# Designing a minibinder against thiamine-phosphate synthase

How does a small protein hold on to a surface crowded with arginines? Each carries a positive charge on a long, flexible stem, so a partner can pair with the charge, accept hydrogen bonds or lie against the side chain, always in competition with water. This site on thiamine-phosphate synthase from Gammaproteobacteria poses that problem to a 72-residue minibinder, which faces it with two helices.

Target sequence: MRQGLYAITDSTLTPDSTLLDQVEQALRGGAMIVQYRDKSDQADKRLRQATELAQLCRRYQRPLLINDDVQLALDSGADGVHLGQTDGSLEQARQRLGNDAIIGITCHDSLELAQQAQQGGADYVAFGAFFSSATKPDARPAPMSLLTEAKQQLSVPVVAIGGINRDNAGQLIEQGADMIAVIGDLFGHPDVQASAQVLSACFASE

Starting binder: SKLKKELEKELKKAMKAYREARSDNSDSYIKAHANASEEDHDLVDKIQEVIAKAFDKIKAELKKIRKLIDKL

Co-folded model of the target and the binder:
């Protein structure tokens, strides 16, 4: 798995009318992975969107991952899933998707969870949130030193998530993040391709 | 075995070449689409779809080779 921009969709920022165009713009701007993330219960819409995105991402030679939903990944032809912490979900997802599927695991701020995910056969681990909102006073951001420790101890790629934008991505990359996962700073601008180019350029340091 | 290690080394080289060619194809497609006239976009996309399917077949053959080597 390569270094670069990890694009995540959002049904508000990437509504049905513009989703495919916005994701294509992200791919043209250098997005290396796309995650389809729609929290609605609109199963027909989700299947159509994920299927269309899978075809688009294949044309760009980039993987599409589905958030949480293994069955949607199977039905849409996506390349894999991204899963949160649940007992047995990695093992069950691997059994259903097969050995060639990409499975990523949210590990929050825990190196132990990431070590367990790697041991269980995860293709990558994700840490975060690194830049949490001030409106969640009980939430504590993951320390950036976690990335350095993870790169020393893990062999799988490391994805940084949570509150990442063009101004703070460089810090995470310097500490060892292989990918930066972005929603708002990518899709919250009218020129998505330009935003993707800026975010992707954060990996162009020597 | 010595034979198995040699074949694994050759497969690793082939996998690297495959990944590099796939990345180059993505870059070439992005450039081709940006340079093509609007009337040619559909054909450029169709050509790329065929190329992407060809890359999928190469990946499948490389996985088949992996499985055969594992039996040594």
């Amino acid at each position: 798995m390569r270094q670069g921009l990890y694009a995540i969709t959002d049904s508000t920022l990437t509504p049905d009318s513009t989703l495919l165009d916005q994701v294509e713009q992200a791919l043209r701007g250098g997005a290396m992975i796309v995650q389809y993330r729609d929290k609605s219960d609109q199963a027909d819409k989700r299947l159509r969107q994920a299927t269309e995105l899978a075809q688009l991402c294949r044309r760009y030679q980039r993987p599409l991952l589905i958030n949480d939903d293994v069955q949607l990944a199977l039905d849409s032809g996506a390349d894999g899933v991204h899963l949160g912490q649940t007992d047995g979900s990695l093992e069950q997802a691997r059994q259903r998707l097969g050995n060639d599927a990409i499975i990523g695991i949210t590990c929050h701020d825990s190196l132990e969870l990431a070590q367990q995910a790697q041991q269980g056969g995860a293709d990558y681990v994700a840490f975060g949130a690194f830049f949490s909102s001030a409106t969640k006073p009980d939430a504590r951001p993951a320390p950036m030193s976690l990335l350095t420790e993870a790169k020393q101890q893990l062999s799988v790629p490391v994805v940084a998530i949570g509150g990442i934008n063009r101004d703070n991505a460089g810090q995470l990359i310097e500490q060892g993040a292989d990918m930066i996962a972005v929603i708002g700073d990518l899709f919250g601008h009218p020129d998505v391709q330009a935003s993707a180019q800026v975010l992707s350029a954060c990996f162009a340091s020597e | 075995s010595k034979l198995k290690k040699e074949l694994e080394k050759e497969l690793k080289k082939a996998m690297k070449a495959y990944r590099e060619a796939r990345s180059d194809n993505s870059d070439s497609y992005i450039k081709a689409h940006a340079n093509a006239s609007e009337e040619d976009h559909d054909l450029v996309d169709k050509i790329q779809e065929v190329i992407a399917k060809a890359f999928d077949k190469i990946k499948a053959e490389l996985k088949k080779i992996r499985k055969l080597i594992d039996k040594l």

The structures here are modelled, and every effect on binding is a prediction drawn from them, not a measurement. Each round edits the reference, the best binder so far, which is replaced only when a variant scores above it.

## Around target Arg58 to Gln61

What does D56N, on the binder's second helix, do? It scores about level with the reference and is not kept. Asp56 forms a salt bridge with target Arg58, whereas neutral Asn56 only rests against it, so this charge pair appears dispensable.

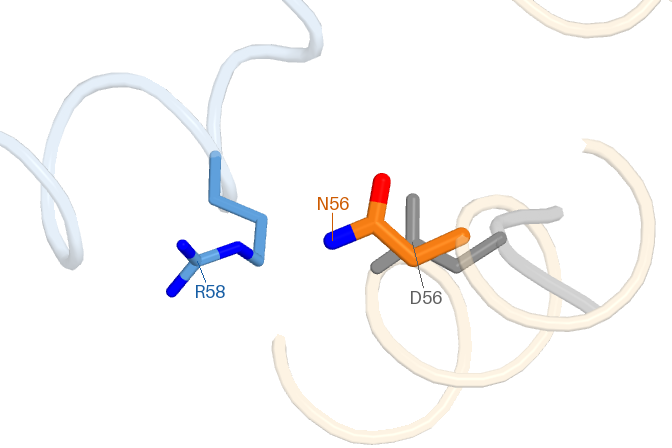
D56N beside target Arg58, with the old side chain gray, the new one orange and the target's residues blue. These views use one predicted model apiece and draw its polar contacts as dashes; some don't hold up in repeat predictions, and the text doesn't count them.

How does Y29A, on the first helix, fare? It brings a large predicted loss. Binder Tyr29 hydrogen-bonds to target Arg59 and lies against both that residue and target Tyr60. With alanine, the binder cannot be placed reliably, plausibly because a methyl group replaces neither ring nor hydroxyl.

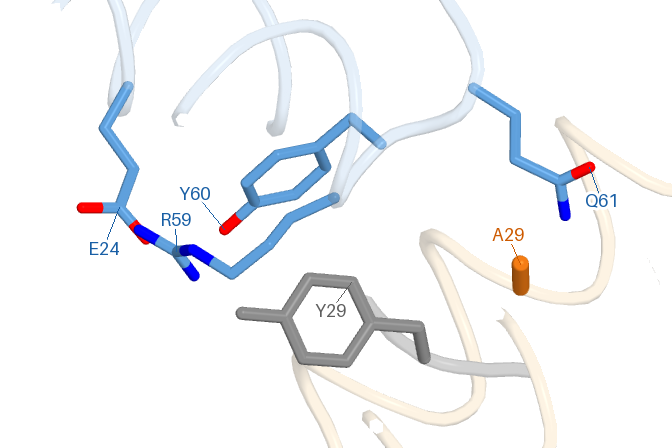
Y29A with target Glu24, Arg59, Tyr60 and Gln61.

What follows from F55R on the second helix? The modelled interaction gets weaker. Binder Phe55 leans on target Gln61, while the variant's position is uncertain. Another positive charge may be unwelcome near so many arginines.

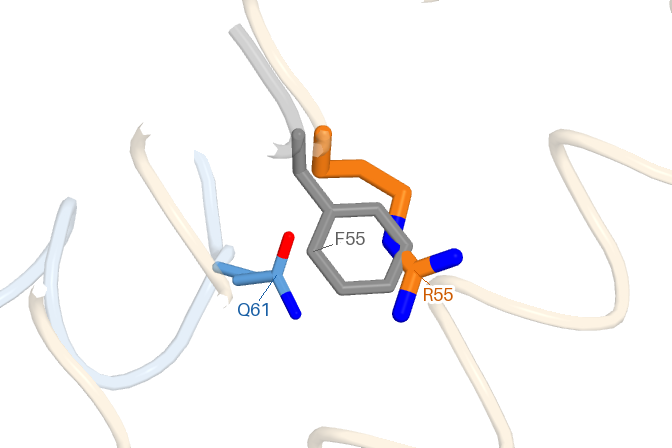
F55R next to target Gln61.

What about Y29Q? It scores far below the reference, and no dependable arrangement emerges. Glutamine can form hydrogen bonds, but presumably lacks the reach and flat face that tyrosine offers target Arg59 and Tyr60.

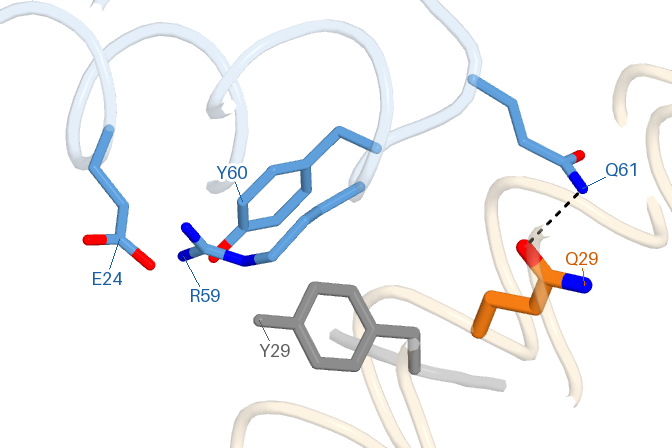
Y29Q among target Glu24, Arg59, Tyr60 and Gln61.

And Y29F? It is far inferior by the score, again without a settled binding mode. Phenylalanine removes only the hydroxyl, which suggests that this group matters, though not necessarily through its bond to target Arg59 alone.

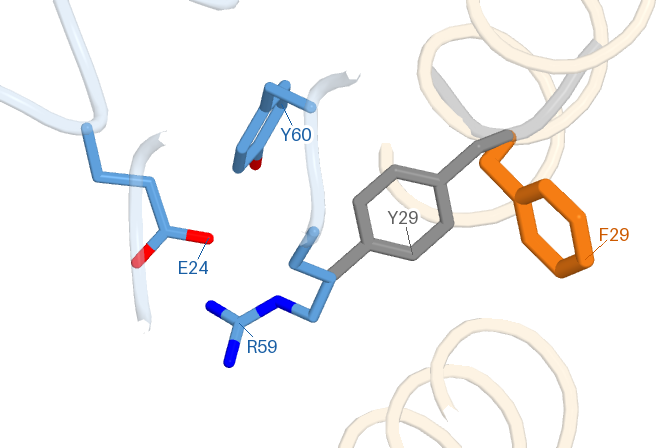
Y29F overlaid on the earlier pose, with target Glu24, Arg59 and Tyr60.

## Across both binder helices

What happens when R22S, I30L and D45W come together? The result is a predicted loss. In the reference, binder Arg22 touches target Gln61, binder Ile30 sits against target Arg28 and Tyr60, and binder Asp45 grazes target Arg59. The variant has no trustworthy placement, and no single edit can be blamed.

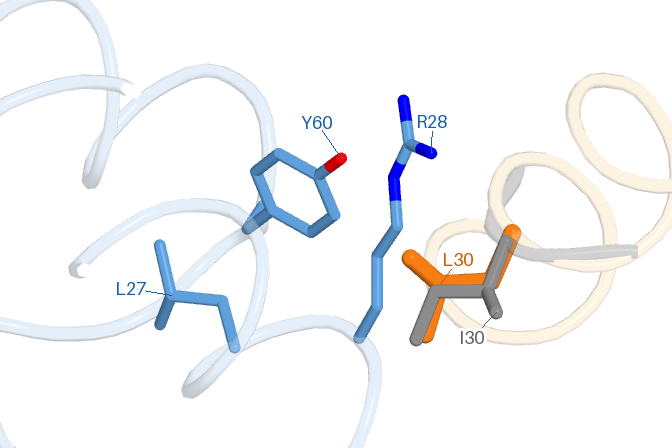
I30L overlaid on the earlier pose, with target Leu27, Arg28 and Tyr60.

How does A52V, on the second helix, compare? It scores above the reference and takes its place. Ala52 hardly reaches target Arg58 and Gln61, but Val52 nestles against both and against target Arg59. Its two extra methyl groups probably fill spare room, outweighing the lost contact between binder Phe55 and target Gln61.

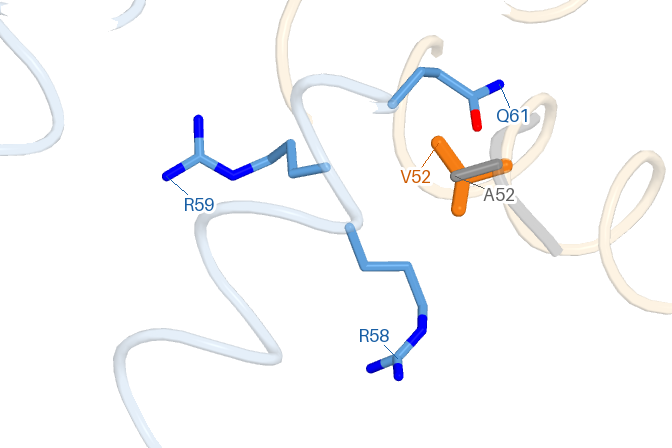
A52V with target Arg58, Arg59 and Gln61.

## Near target Arg2 and Arg62

What is the effect of D27H on the first helix? The modelled interaction gets much weaker. Binder Asp27 forms a salt bridge with target Arg62, and the histidine variant finds no reliable position. The likely cause is the missing negative charge, although the ring's bulk could contribute.

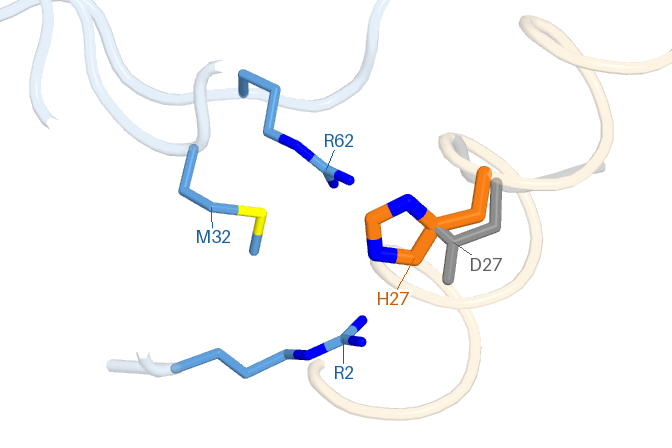
D27H overlaid on the earlier pose, with target Arg2, Met32 and Arg62.

Where does S23T, a helical turn away, leave the design? The score is essentially unchanged, so serine stays. Binder Ser23 hydrogen-bonds to target Arg2, while Thr23 simply lies against it, apparently an even trade.

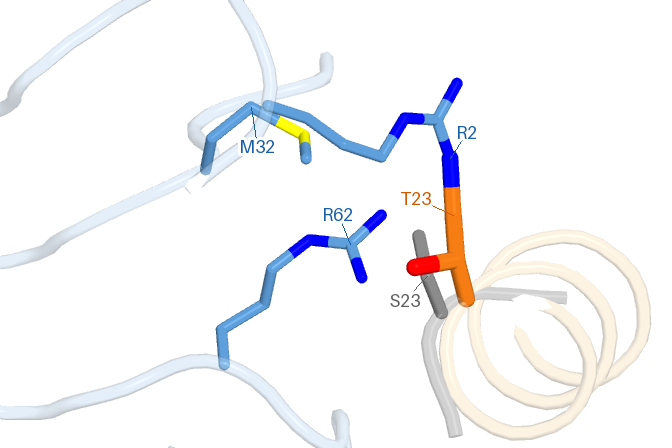
S23T near target Arg2, Met32 and Arg62.

What comes of S26V on the same helix? There is no clear predicted gain or loss, and the reference stands. Binder Ser26 hydrogen-bonds to target Arg62 and the backbone of target Tyr60; valine gives up those bonds and presses against target Tyr60 and Gln61. Elsewhere, binder Glu49 and Phe55 gain contact with target Arg59 and Gln61 respectively, while binder Ser23 loses its bond to target Arg2. Added packing seems to offset the lost hydrogen bonds.

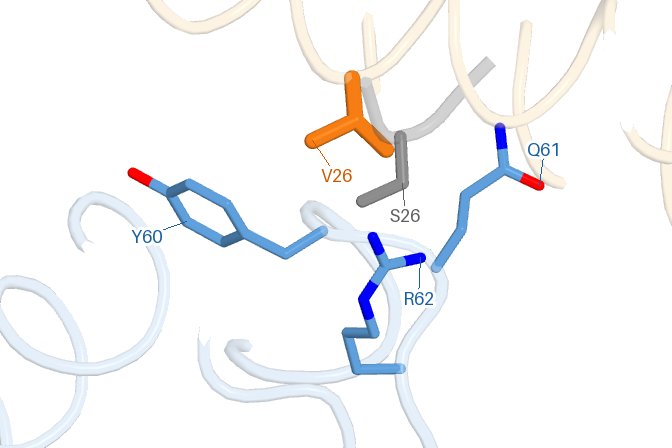
S26V with target Tyr60, Gln61 and Arg62.

## Target Arg28, Arg59 and their neighbours

How does H33W, on the first helix, turn out? It is superior by the score and joins Val52 in the reference. His33 both touches and hydrogen-bonds to target Arg28, and Trp33 retains only the packing. A broad, electron-rich ring suits arginine's flat cationic end, which may more than repay the lost bond.

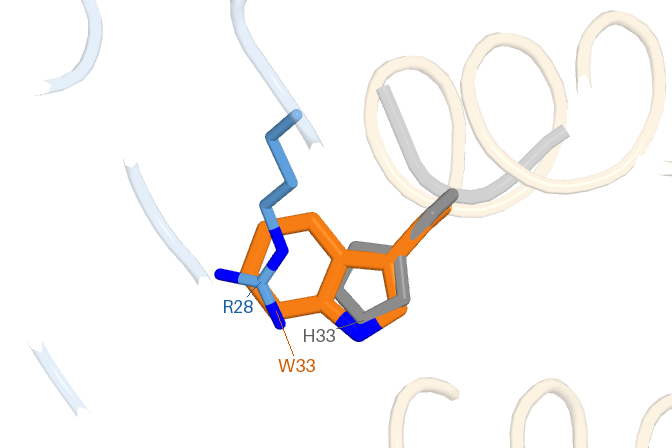
H33W beside target Arg28.

What do I30E, D45N and F55W do in combination? They give a large predicted loss, with no well-defined complex. Glutamate puts a charge where binder Ile30 meets target Arg28 and Tyr60. Asparagine neutralizes binder Asp45, which now has a salt bridge to target Arg59, and tryptophan enlarges a side chain that only brushes target Gln61. Any of these could contribute.

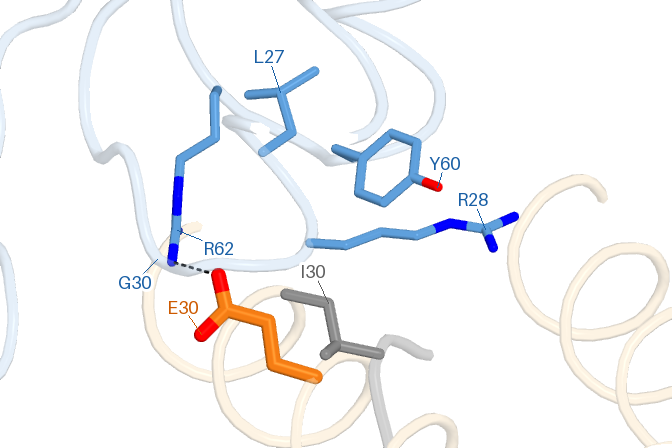
I30E with target Leu27, Arg28, Tyr60 and Arg62.

What does D45A do alone? It scores far below the reference. Alanine cannot make the second helix's salt bridge from Asp45 to target Arg59, and the binder's placement becomes doubtful. This isolated edit points to that charge pair as an anchor.

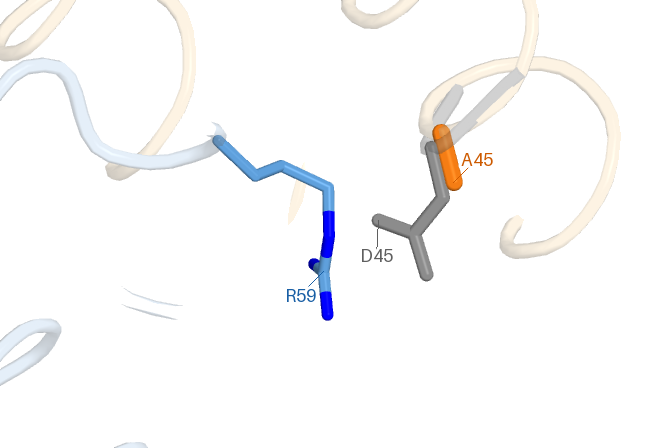
D45A overlaid on the earlier pose, with target Arg59.

How does the binder fare with D27E, Y29F and D56N? The modelled interaction becomes much weaker, and its geometry is unresolved. The edits lengthen the acid paired with target Arg62, remove the hydroxyl bonded to target Arg59 and neutralize the partner of target Arg58. Given its earlier result, Y29F may be enough to explain this, so D27E cannot be judged.

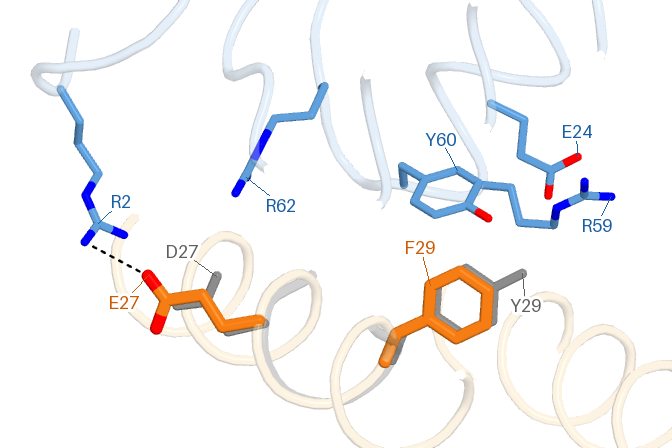
Y29F and D27E with target Arg2, Arg59, Tyr60 and Arg62.

What is the outcome of W33N, E49D and V52W? The variant is far inferior by the score and cannot be positioned with confidence. It loses the ring on target Arg28, shortens a side chain touching target Arg59, and puts a bulky ring where valine fits among target Arg58, Arg59 and Gln61. Lost packing and crowding are both plausible causes.

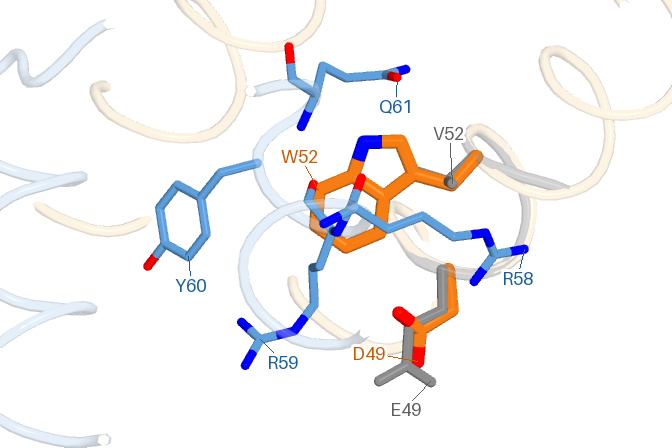
V52W and E49D overlaid on the earlier pose, with target Arg58 through Gln61.

And R22K, D45E and D56N together? This round brings a large predicted loss. The original binder residues touch target Gln61 and form salt bridges with target Arg59 and Arg58, respectively; the new contacts are too uncertain to read. Since D56N alone made little difference earlier and the other edits preserve charge, side-chain shape or length may matter.

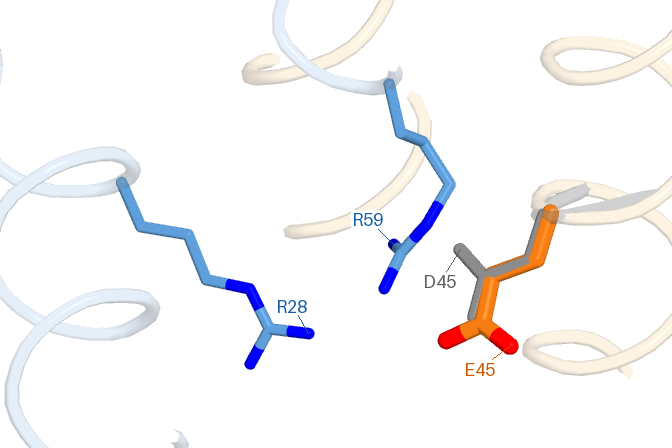
D45E overlaid on the earlier pose, with target Arg28 and Arg59.

What does E49D, on the second helix, do by itself? It scores about the same as the reference and is set aside. Glu49 rests against target Arg59, while Asp49 forms a salt bridge with it. Binder Tyr29 meanwhile loses its hydrogen bond to that arginine, so the changes may cancel.

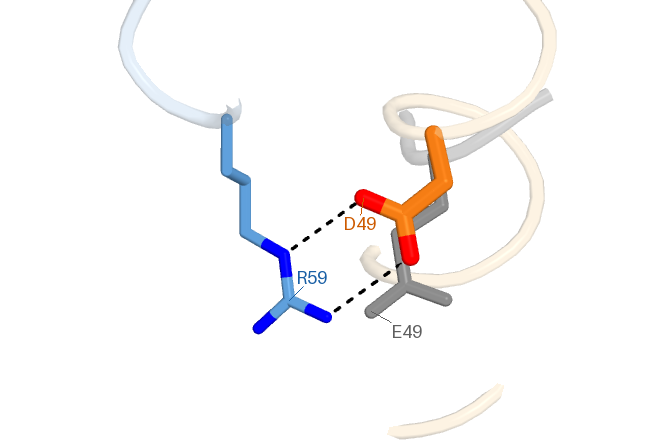
E49D next to target Arg59.

## Around target Asp100

How do L7A, M15W and K63R perform together? The modelled interaction gets stronger, and all three enter the reference. On the first helix, position 7 has no lasting target contact before or after, but Trp15 reaches target Asp100, which Met15 does not steadily touch. On the second, Arg63 keeps Lys63's salt bridge to that aspartate without its packing. The new tryptophan contact may help, but no edit is tested alone.

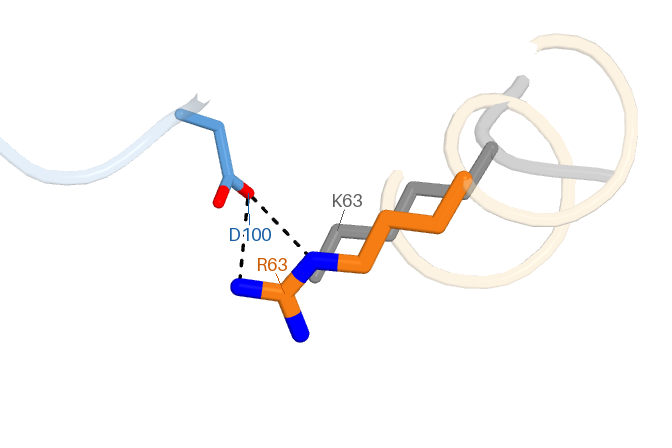
K63R beside target Asp100.

## The whole interface

The best design overall carries L7A, M15W, H33W, A52V and K63R. It scores far above the starting binder, and its interface is predicted with confidence.

Final binder: SKLKKEAEKELKKAWKAYREARSDNSDSYIKAWANASEEDHDLVDKIQEVIVKAFDKIKAELRKIRKLIDKL

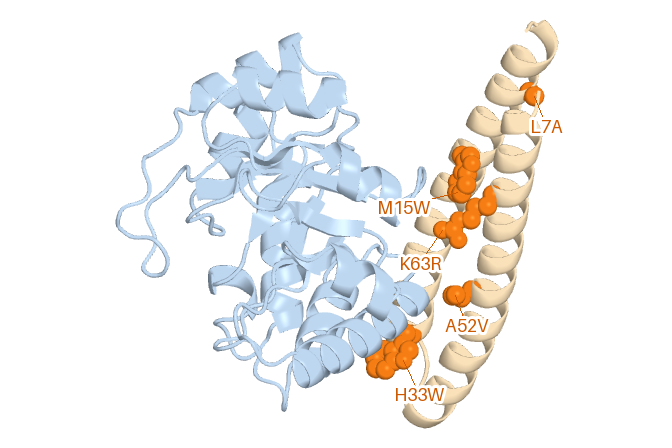
The final complex, with the target pale blue, the binder pale orange and the side chains that differ from the start as orange spheres.

The predictions favor a binder that meets this site's arginines with both charge and well-fitted packing. They point to tyrosine at binder position 29, against target Arg59 and Tyr60, and to aspartates at 27 and 45, paired with target Arg62 and Arg59. They also favor valine at 52 among target Arg58, Arg59 and Gln61, and tryptophan at 33 on target Arg28. Binder Trp15 and Arg63, facing target Asp100, are supported only as a set with Ala7. Binder Arg22, Asn25 and Gln48 add hydrogen bonds and Ile30 adds packing, though none is tested separately.

Binder positions 23, 26, 49 and 56 tolerate the single edits tried, so a hydrogen bond or salt bridge in a model is not necessarily an essential one. The predictions argue against replacing binder Tyr29, even with phenylalanine, against removing the acid at 27 or 45, and against putting arginine at 55.